# Fitting an antibody Fv to the TipAS antibiotic-recognition domain

The surface this Fv covers on its target, a bacterial TipAS antibiotic-recognition domain-containing protein, is mostly helical and mixes aromatic, aliphatic and charged side chains. All structures and binding outcomes here are computed, not measured.

Target: YDTWKALDAELRQRLEAAVQAGILPEGAEGRALCELHRRWLAMTTPGMDPDKHRGIAELYVLDERFTQYYDRTVPGCARFLRDAVAR

Starting Fv: VH: EVQLVESGGGLVKPGGSLRLSCAASGFTFSDNFMNWVRQAPGKGLEWVGRIVPKGHILPTDYAAPVKGRFTISRDDSKNTLYLQMNSLKSEDTAVYYCTTDDYQGGRPIYFAYWGQGTLVTVSS VL: QSVLTQPPSVSGAPGQRVTISCTGSSSNIDLDFPVYWYQQLPGTAPKLIIYGNSNRRSGVPDRFSASKSGPSASLAITGLQAEDEADYYCQSLDSILPLHEVFGTGTKVTVL

In silico complex, binder last:
Amino acid sequence: YDTWKALDAELRQRLEAAVQAGILPEGAEGRALCELHRRWLAMTTPGMDPDKHRGIAELYVLDERFTQYYDRTVPGCARFLRDAVAR
Amino acid sequence: EVQLVESGGGLVKPGGSLRLSCAASGFTFSDNFMNWVRQAPGKGLEWVGRIVPKGHILPTDYAAPVKGRFTISRDDSKNTLYLQMNSLKSEDTAVYYCTTDDYQGGRPIYFAYWGQGTLVTVSS
Amino acid sequence: QSVLTQPPSVSGAPGQRVTISCTGSSSNIDLDFPVYWYQQLPGTAPKLIIYGNSNRRSGVPDRFSASKSGPSASLAITGLQAEDEADYYCQSLDSILPLHEVFGTGTKVTVL
């Protein structure tokens, strides 16, 4: 639980910082955020594979409930994460 | 007017199969997420699964109790959603609803439209 | 699998206020996603009445209201009327299995 909450908090903080700084999702921070997100999902989602990971990230731009979760403070976070995972 | 009409329910023995249909009208079917939700007699609502519009990489997803046994598909040319149910169990006895979102007004409202349901009874 | 827990039943006399709670289980540690509420009249399909935590759907009387605080959401019905006798369900996304939709256990509202 504490580890899960810590990963979520780190993911959101670093994601917001990357978008505000104009960092591209294809770079090193994007790859790091992709791996952090995968690890966070894998703690609670059995059978996590690259196709499922990409599918979940795609939902973040297709489903406004997820978009609002990530974009609440800094607009563009949901799309950044989707793009980072889609590589 | 949005309309969703389920059909294909009935009585089936354990281990059997059924295919449900949901005929849709009053909206652009090919653009909408579609869901199946079920309700066992006297019980609550249970999400069964979701299918997305064509062209997205998101796979069709299912609730754990039905994964591997149920398959959701869609035929956009017929505005029809399908639920193929295989290896049916007594626990699958329920009214099955199809549902979709309301995109009118710019922002989606999820599970906004429901059909009247079709009853599936799995009994020996 | 996650669960949204509701009281099995609540009751009130005509004109009274009733509230229905919706609380995330341990697998829904925080109810971070918007909560939706559905009314199901006897023998009918569910009907969406509240979306996005607190927004009434068009045509829903203003005596229906809802709010969300932390891991809990609440639906309130003021000025209770006989036609409000129904089953009520909350719904949200699973905080742990984020592609899955979760409905609450359901609450029967009885008008005395």
């Amino acid at each position: 639980y504490d580890t899960w909450k810590a990963l979520d908090a780190e993911l959101r903080q670093r994601l917001e910082a990357a978008v505000q700084a104009g960092i591209l999702p294809e770079g090193a921070e994007g790859r790091a955020l992709c791996e952090l997100h995968r690890r966070w999902l894998a703690m609670t989602t059995p059978g996590m594979d690259p196709d499922k990971h990409r599918g979940i990230a795609e939902l973040y731009v297709l489903d406004e409930r997820f978009t609002q979760y990530y974009d609440r403070t800094v607009p563009g976070c949901a799309r950044f994460l989707r793009d980072a995972v889609a590589r | 007017e949005v309309q969703l009409v389920e059909s294909g329910g009935g009585l089936v023995k354990p281990g059997g199969s059924l295919r449900l249909s949901c005929a849709a009208s009053g909206f652009t079917f090919s653009d909408n997420f579609m869901n199946w939700v079920r309700q066992a007699p006297g019980k609550g609502l249970e999400w069964v699964g979701r299918i997305v519009p064509k062209g997205h990489i998101l796979p069709t997803d299912y609730a754990a109790p039905v994964k591997g046994r149920f398959t959701i598909s869609r035929d956009d040319s017929k505005n029809t959603l399908y639920l193929q149910m295989n290896s049916l169990k007594s626990e699958d006895t329920a009214v099955y609803y199809c549902t979709t979102d309301d995109y009118q007004g710019g922002r989606p409202i999820y599970f906004a439209y429901w059909g009247q349901g079709t009853l599936v009874t799995v009994s020996s | 699998q996650s669960v949204l827990t509701q009281p099995p039943s609540v009751s009130g006399a005509p004109g009274q206020r009733v509230t229905i709670s919706c609380t995330g289980s341990s697998s829904n540690i925080d109810l971070d996603f918007p909560v939706y509420w559905y009314q199901q009249l006897p023998g009918t399909a569910p009907k969406l009445i509240i979306y996005g935590n607190s927004n009434r759907r068009s045509g829903v009387p203003d005596r229906f209201s809802a709010s969300k605080s932390g891991p809990s959401a609440s639906l309130a019905i003021t000025g209770l009327q006989a036609e409000d006798e129904a089953d009520y369900y909350c719904q949200s996304l699973d905080s742990i299995l984020p592609l899955h939709e979760v409905f609450g256990t359901g609450t029967k509202v009885t008008v005395l």

Numbering runs sequentially along each chain, not by an antibody scheme. Each variant is made from, and compared with, the best design so far: the parent. The first parent is the starting Fv, which has no reliable placement on the target.

## Heavy-chain F33L and light-chain E101R

With heavy-chain F33L in CDR-H1 and light-chain E101R in CDR-L3, the Fv is predicted to bind less readily. Neither it nor the parent settles into a definite pose, so contacts cannot explain the loss. Both changes are dropped.

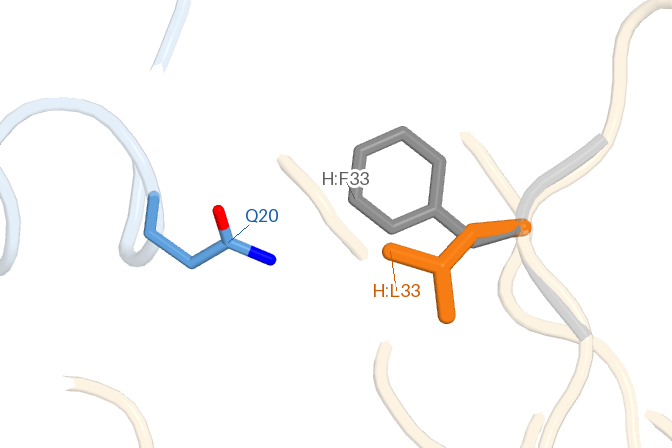
Heavy-chain F33L, with the old binder overlaid on the new pose, shows the old side chain in gray, the new in orange and target Q20 in blue. Here and below, any dashes link polar atoms that lie close in one sampled model; the discussion ignores those that don't recur across predictions.

## Light-chain L93V/L97S

With L93V/L97S in CDR-L3, the modelled binder appears to bind about as tightly as before. Its placement remains uncertain, and the starting Fv stays the parent.

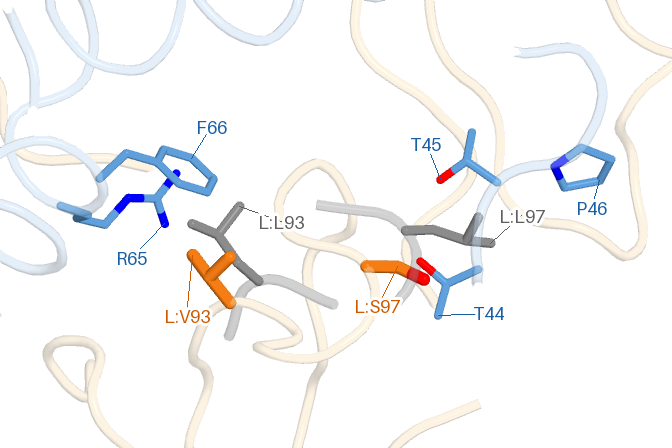
Light-chain L93V/L97S is shown with target T44, T45, P46, R65 and F66.

## Light-chain E101F

Computationally, the binder carrying E101F in CDR-L3 compares unfavorably with the parent. An aromatic ring replaces an acid, but there is no trustworthy interface to interpret. The change is dropped.

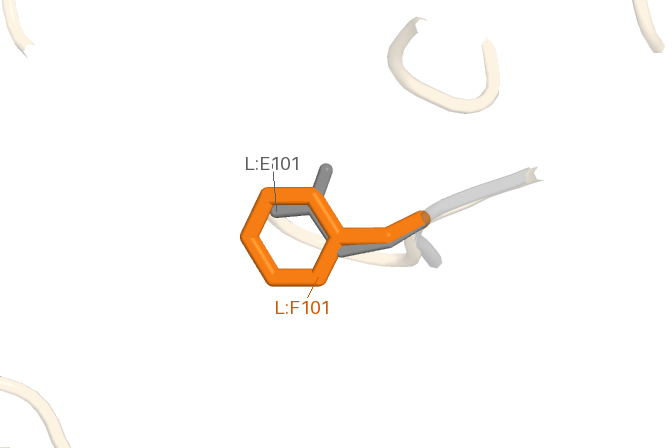
Light-chain E101F is shown with the old binder overlaid on the new pose and no target residue near enough to draw.

## Heavy-chain P108T and light-chain S95Q

Heavy-chain P108T in CDR-H3 and light-chain S95Q in CDR-L3 produce tighter predicted binding. A defined pose emerges, with the threonine against target E64 and the glutamine grazing target W4. Removing proline may let CDR-H3 adopt a more suitable shape, though neither change is isolated. Both carry forward.

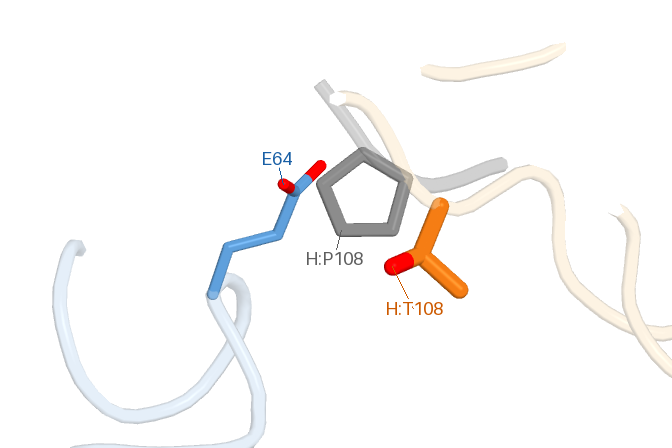
Heavy-chain P108T is shown with target E64.

## Heavy-chain G106K and light-chain L97I

The variant with heavy-chain G106K and light-chain L97I looks like a better binder in the prediction. In CDR-H3, lysine rests against target E64, which glycine only brushed; a long, positive side chain plausibly suits that acid, although no salt bridge appears. In CDR-L3, isoleucine touches target T44 more lightly than leucine did, while light-chain Y36 gains contact with target R65. Both changes are kept, their contributions unresolved.

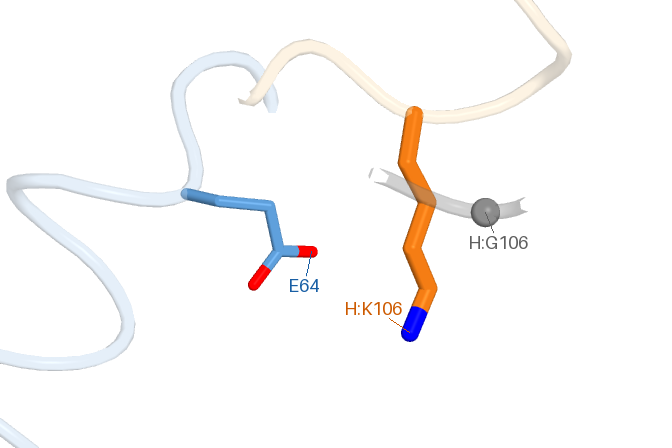
Heavy-chain G106K is shown with target E64, the old binder overlaid on the new pose.

## Light-chain L99G

Given L99G in CDR-L3, the Fv is predicted to bind more readily. Leucine lay against target I56; glycine only skims target L59 and F66, and light-chain P98 takes over the I56 contact. Heavy-chain I57 shifts from target G55 to E58, while heavy-chain F33 and T108 lose their packing against target L59 and E64, respectively. Glycine probably gives the loop room to reseat. This becomes the parent.

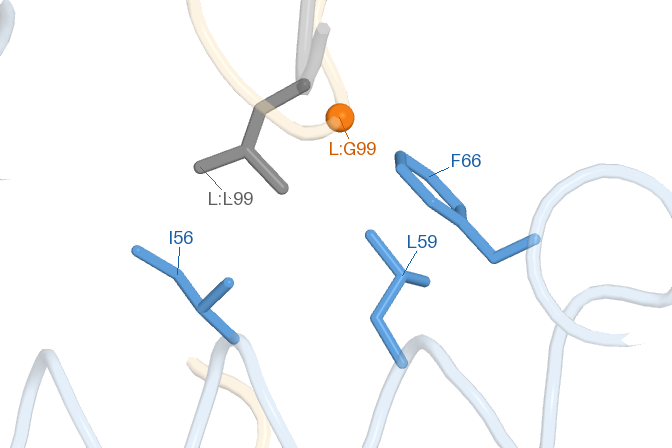
Light-chain L99G is shown with target I56, L59 and F66.

## Heavy-chain G105K and light-chain I29S

With heavy-chain G105K and light-chain I29S, modelled binding appears about as tight as before. The CDR-H3 position makes no lasting contact as glycine or lysine, and in CDR-L1 serine reduces isoleucine's contact with target Y1 to a graze. Heavy-chain T108 gains a backbone hydrogen bond to target E64, but light-chain Y36 leaves target R65. The parent stays.

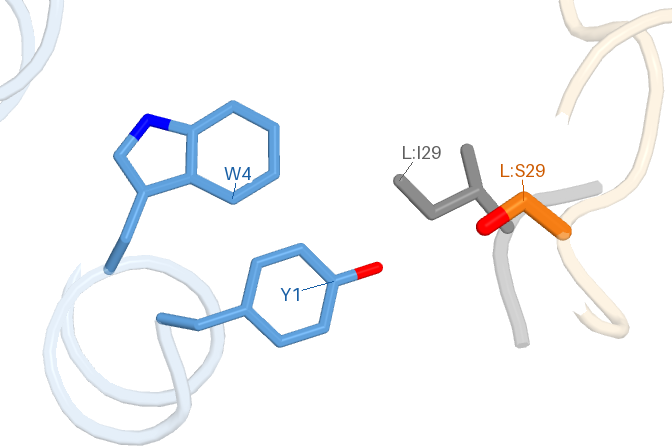
Light-chain I29S is shown with target Y1 and W4.

## Light-chain G99L/E101R

Computationally, G99L/E101R in CDR-L3 compares very unfavorably with the parent. The defined pose disappears. Light-chain E101, though close to the like-charged target D63, formed a salt bridge with target R65, which arginine would repel. Since earlier designs held a pose with light-chain L99, the charge reversal is the likelier cause, but the restored bulk may contribute. Neither is kept.

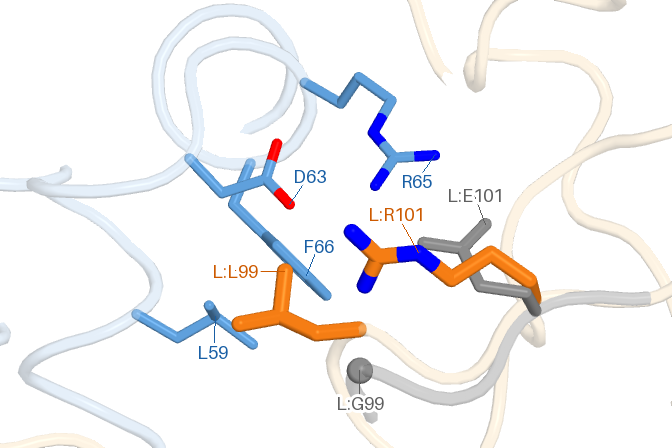
Light-chain G99L/E101R is overlaid on the parent's pose, with target L59, D63, R65 and F66.

## Heavy-chain K106G and light-chain E101D

Heavy-chain K106G and light-chain E101D produce looser predicted binding. Glycine, like lysine in this parent, only brushes target E64, and aspartate keeps the salt bridge to target R65. Heavy-chain T108 gains hydrogen bonding to target E64, while light-chain Y36 loses target R65. The shorter acid or a floppier CDR-H3 could be responsible; both changes are dropped.

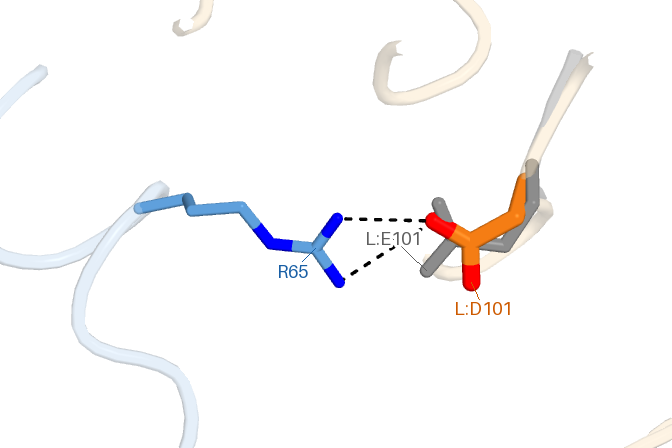
Light-chain E101D is shown with target R65.

## Heavy-chain L58Q

The L58Q variant, changed in CDR-H2, is predicted to be a better binder. Leucine sat against target G55 and L59, whereas glutamine lies against target D51, plausibly a good neighbor for a polar amide. Heavy-chain F33 regains target L59, heavy-chain H56 replaces its neighbor I57 against target E58, and light-chain P98 moves from target I56 to W40. The benefit may partly reflect this wider adjustment. The change carries forward.

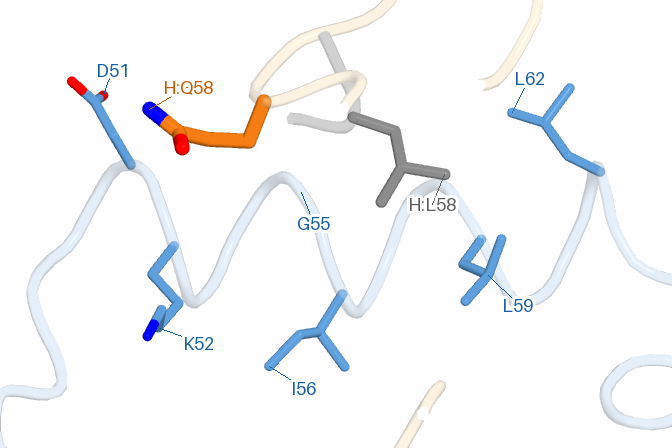
Heavy-chain L58Q is shown with target residues including D51, G55 and L59.

## Heavy-chain Y110L and light-chain F33Y

Carrying heavy-chain Y110L and light-chain F33Y, the Fv is expected to bind less readily. The CDR-H3 tyrosine lay against target D63 and R65 and hydrogen-bonded to D63 and the E64 backbone; leucine retains only the R65 contact. In CDR-L1, the new tyrosine keeps target F66 and Y69 but loses R65. Either loss could matter, and gains including a salt bridge from heavy-chain R107 to target D63 apparently do not compensate. The parent stays.

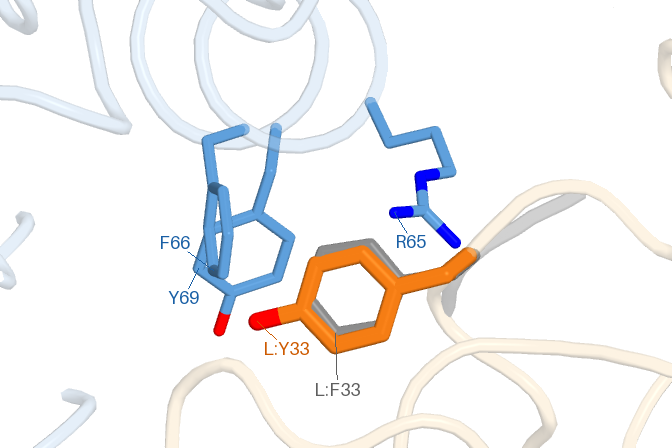
Light-chain F33Y is shown with target R65, F66 and Y69.

## Heavy-chain G105K and light-chain I29S on the current parent

With heavy-chain G105K and light-chain I29S in this background, predicted binding again appears about as tight. Lysine finds no steady partner, and serine trades isoleucine's packing against target Y1 for glancing contact with Y1 and K5. Heavy-chain F33 also loses target D63. Neither change is kept.

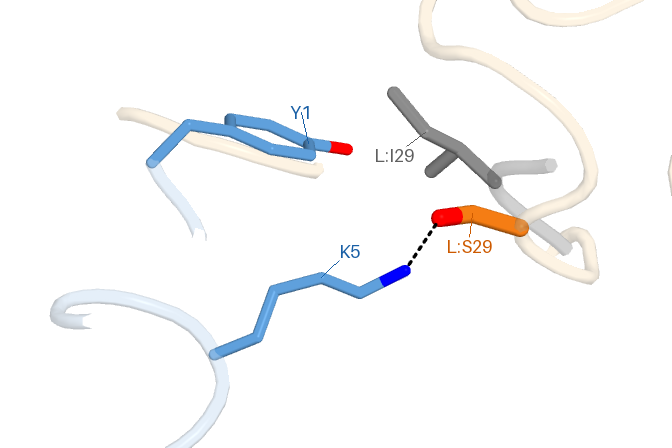
Light-chain I29S is shown with target Y1 and K5.

## Heavy-chain I57F/K106V

Computationally, the binder carrying I57F/K106V binds comparably to the parent. In CDR-H2, phenylalanine keeps the contact with target R54 and adds packing and a backbone hydrogen bond to target E58. In CDR-H3, valine meets target E64 more fully than lysine did. The added contacts bring no clear predicted gain, so the parent stays.

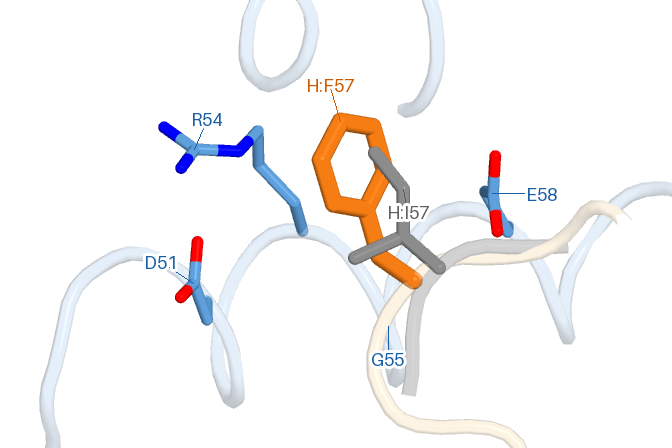
Heavy-chain I57F is shown with target D51, R54, G55 and E58.

## Light-chain I29S/P98I/H100L

Light-chain I29S/P98I/H100L produces tighter predicted binding. In CDR-L3, proline reached target W40 and L41; isoleucine holds these and extends to I56, Y60 and F66, a thoroughly hydrophobic patch. The CDR-L1 serine exchanges packing against target Y1 for a hydrogen bond to K5, while light-chain position 100 has no steady contact either way.

Heavy-chain V52 and R107 also engage target L62, and heavy-chain K106 closes on target E64, though heavy-chain F33 loses target L59. Filling the hydrophobic patch is an attractive explanation, but no change is isolated. All three carry forward.

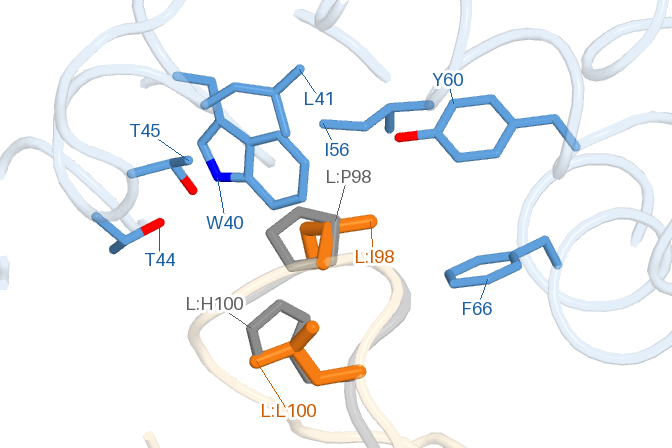
Light-chain P98I/H100L is shown with target residues including W40, L41, I56, Y60 and F66.

## Light-chain L93E

Given L93E in CDR-L3, the Fv is predicted to bind far less readily. Leucine nestled against target R65 and F66; with glutamate, the Fv can no longer be placed reliably. Burying a charge beside the aromatic ring probably costs more than the arginine can repay. Leucine stays.

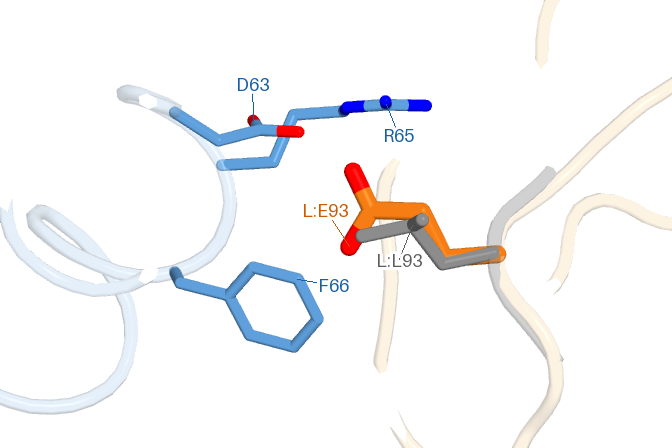
Light-chain L93E is overlaid on the parent's pose, with target D63, R65 and F66.

## Light-chain L93Q

With L93Q, the modelled binder appears to bind far less tightly. Glutamine still meets target R65 and F66, and heavy-chain F33 regains target L59, but light-chain Y36 and I98 lose target R65 and Y60, respectively. Since a neutral amide also fares badly, the position seems to need nonpolar character. The change is dropped.

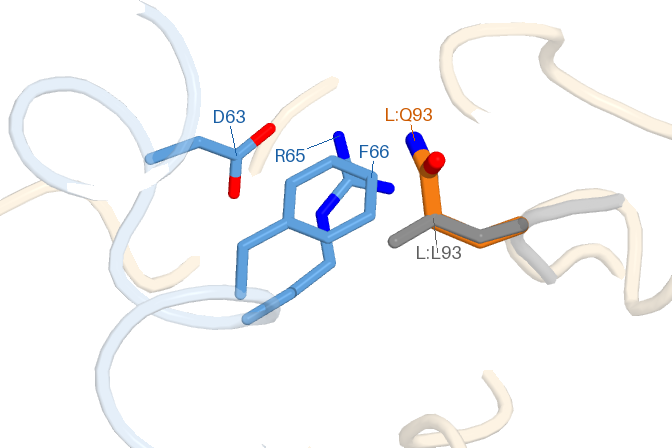
Light-chain L93Q is shown with target D63, R65 and F66.

## Heavy-chain F33Y/I57L

The F33Y/I57L variant looks like a worse binder in the prediction. In CDR-H1, tyrosine keeps target L62 and D63 and adds a hydrogen bond to D63. In CDR-H2, leucine keeps target R54 but swaps D51 for E58. Meanwhile, heavy-chain H56 loses its hydrogen bond to target E58, and heavy-chain R107 and Y110 lose theirs to the target backbone. These losses may outweigh the new bond, whichever change causes them. The parent stays.

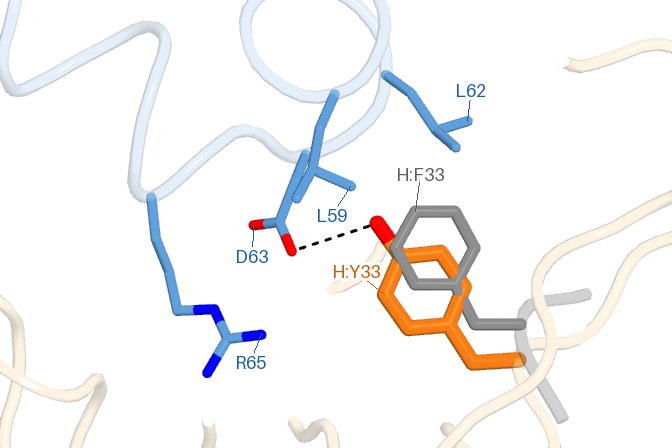
Heavy-chain F33Y is shown with target L59, L62, D63 and R65.

## Heavy-chain L58Q/G106K/P108T with light-chain I29S/S95Q/L97I/P98I/L99G/H100L

These accumulated changes give the best design overall, which has a confidently modelled interface and is predicted to bind far better than the start.

Final Fv: VH: EVQLVESGGGLVKPGGSLRLSCAASGFTFSDNFMNWVRQAPGKGLEWVGRIVPKGHIQPTDYAAPVKGRFTISRDDSKNTLYLQMNSLKSEDTAVYYCTTDDYQGKRTIYFAYWGQGTLVTVSS VL: QSVLTQPPSVSGAPGQRVTISCTGSSSNSDLDFPVYWYQQLPGTAPKLIIYGNSNRRSGVPDRFSASKSGPSASLAITGLQAEDEADYYCQSLDQIIIGLEVFGTGTKVTVL

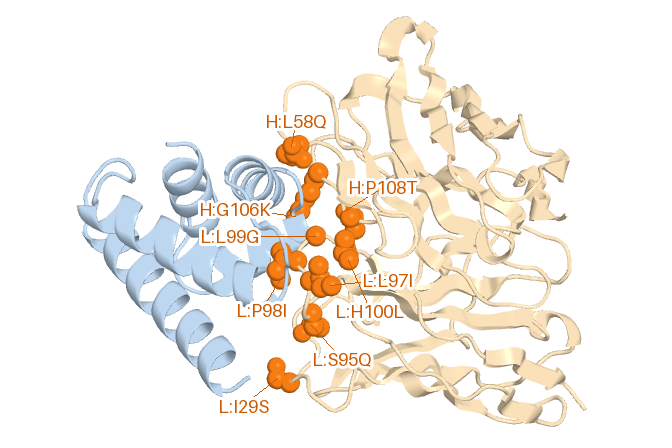
The final complex shows the target in pale blue and the binder in pale orange, with changed side chains as orange spheres.

## What this target wants

The predictions favor nonpolar CDR-L3 side chains on the target's hydrophobic patch: light-chain L93 against target R65 and F66, and, less cleanly established, light-chain I98 among target W40, L41, I56, Y60 and F66. Next door, at light-chain position 99, they prefer glycine to leucine.

Around target R65, they favor a glutamate at light-chain position 101 for the salt bridge, with aromatic support from light-chain F33 and Y36 and heavy-chain Y110. The heavy chain also meets the target's acids: its Y110 hydrogen-bonds to target D63, its H56 to target E58, and its polar Q58 lies against target D51. Heavy-chain F33 and V52 cover target L62.

The predictions argue most clearly against polar side chains at light-chain position 93, and every variant replacing light-chain E101 fares worse. Tyrosine at either chain's position 33 and leucine at heavy-chain position 110 are suspect, though seen only alongside other changes. An added contact need not improve predicted binding, especially if existing hydrogen bonds are lost.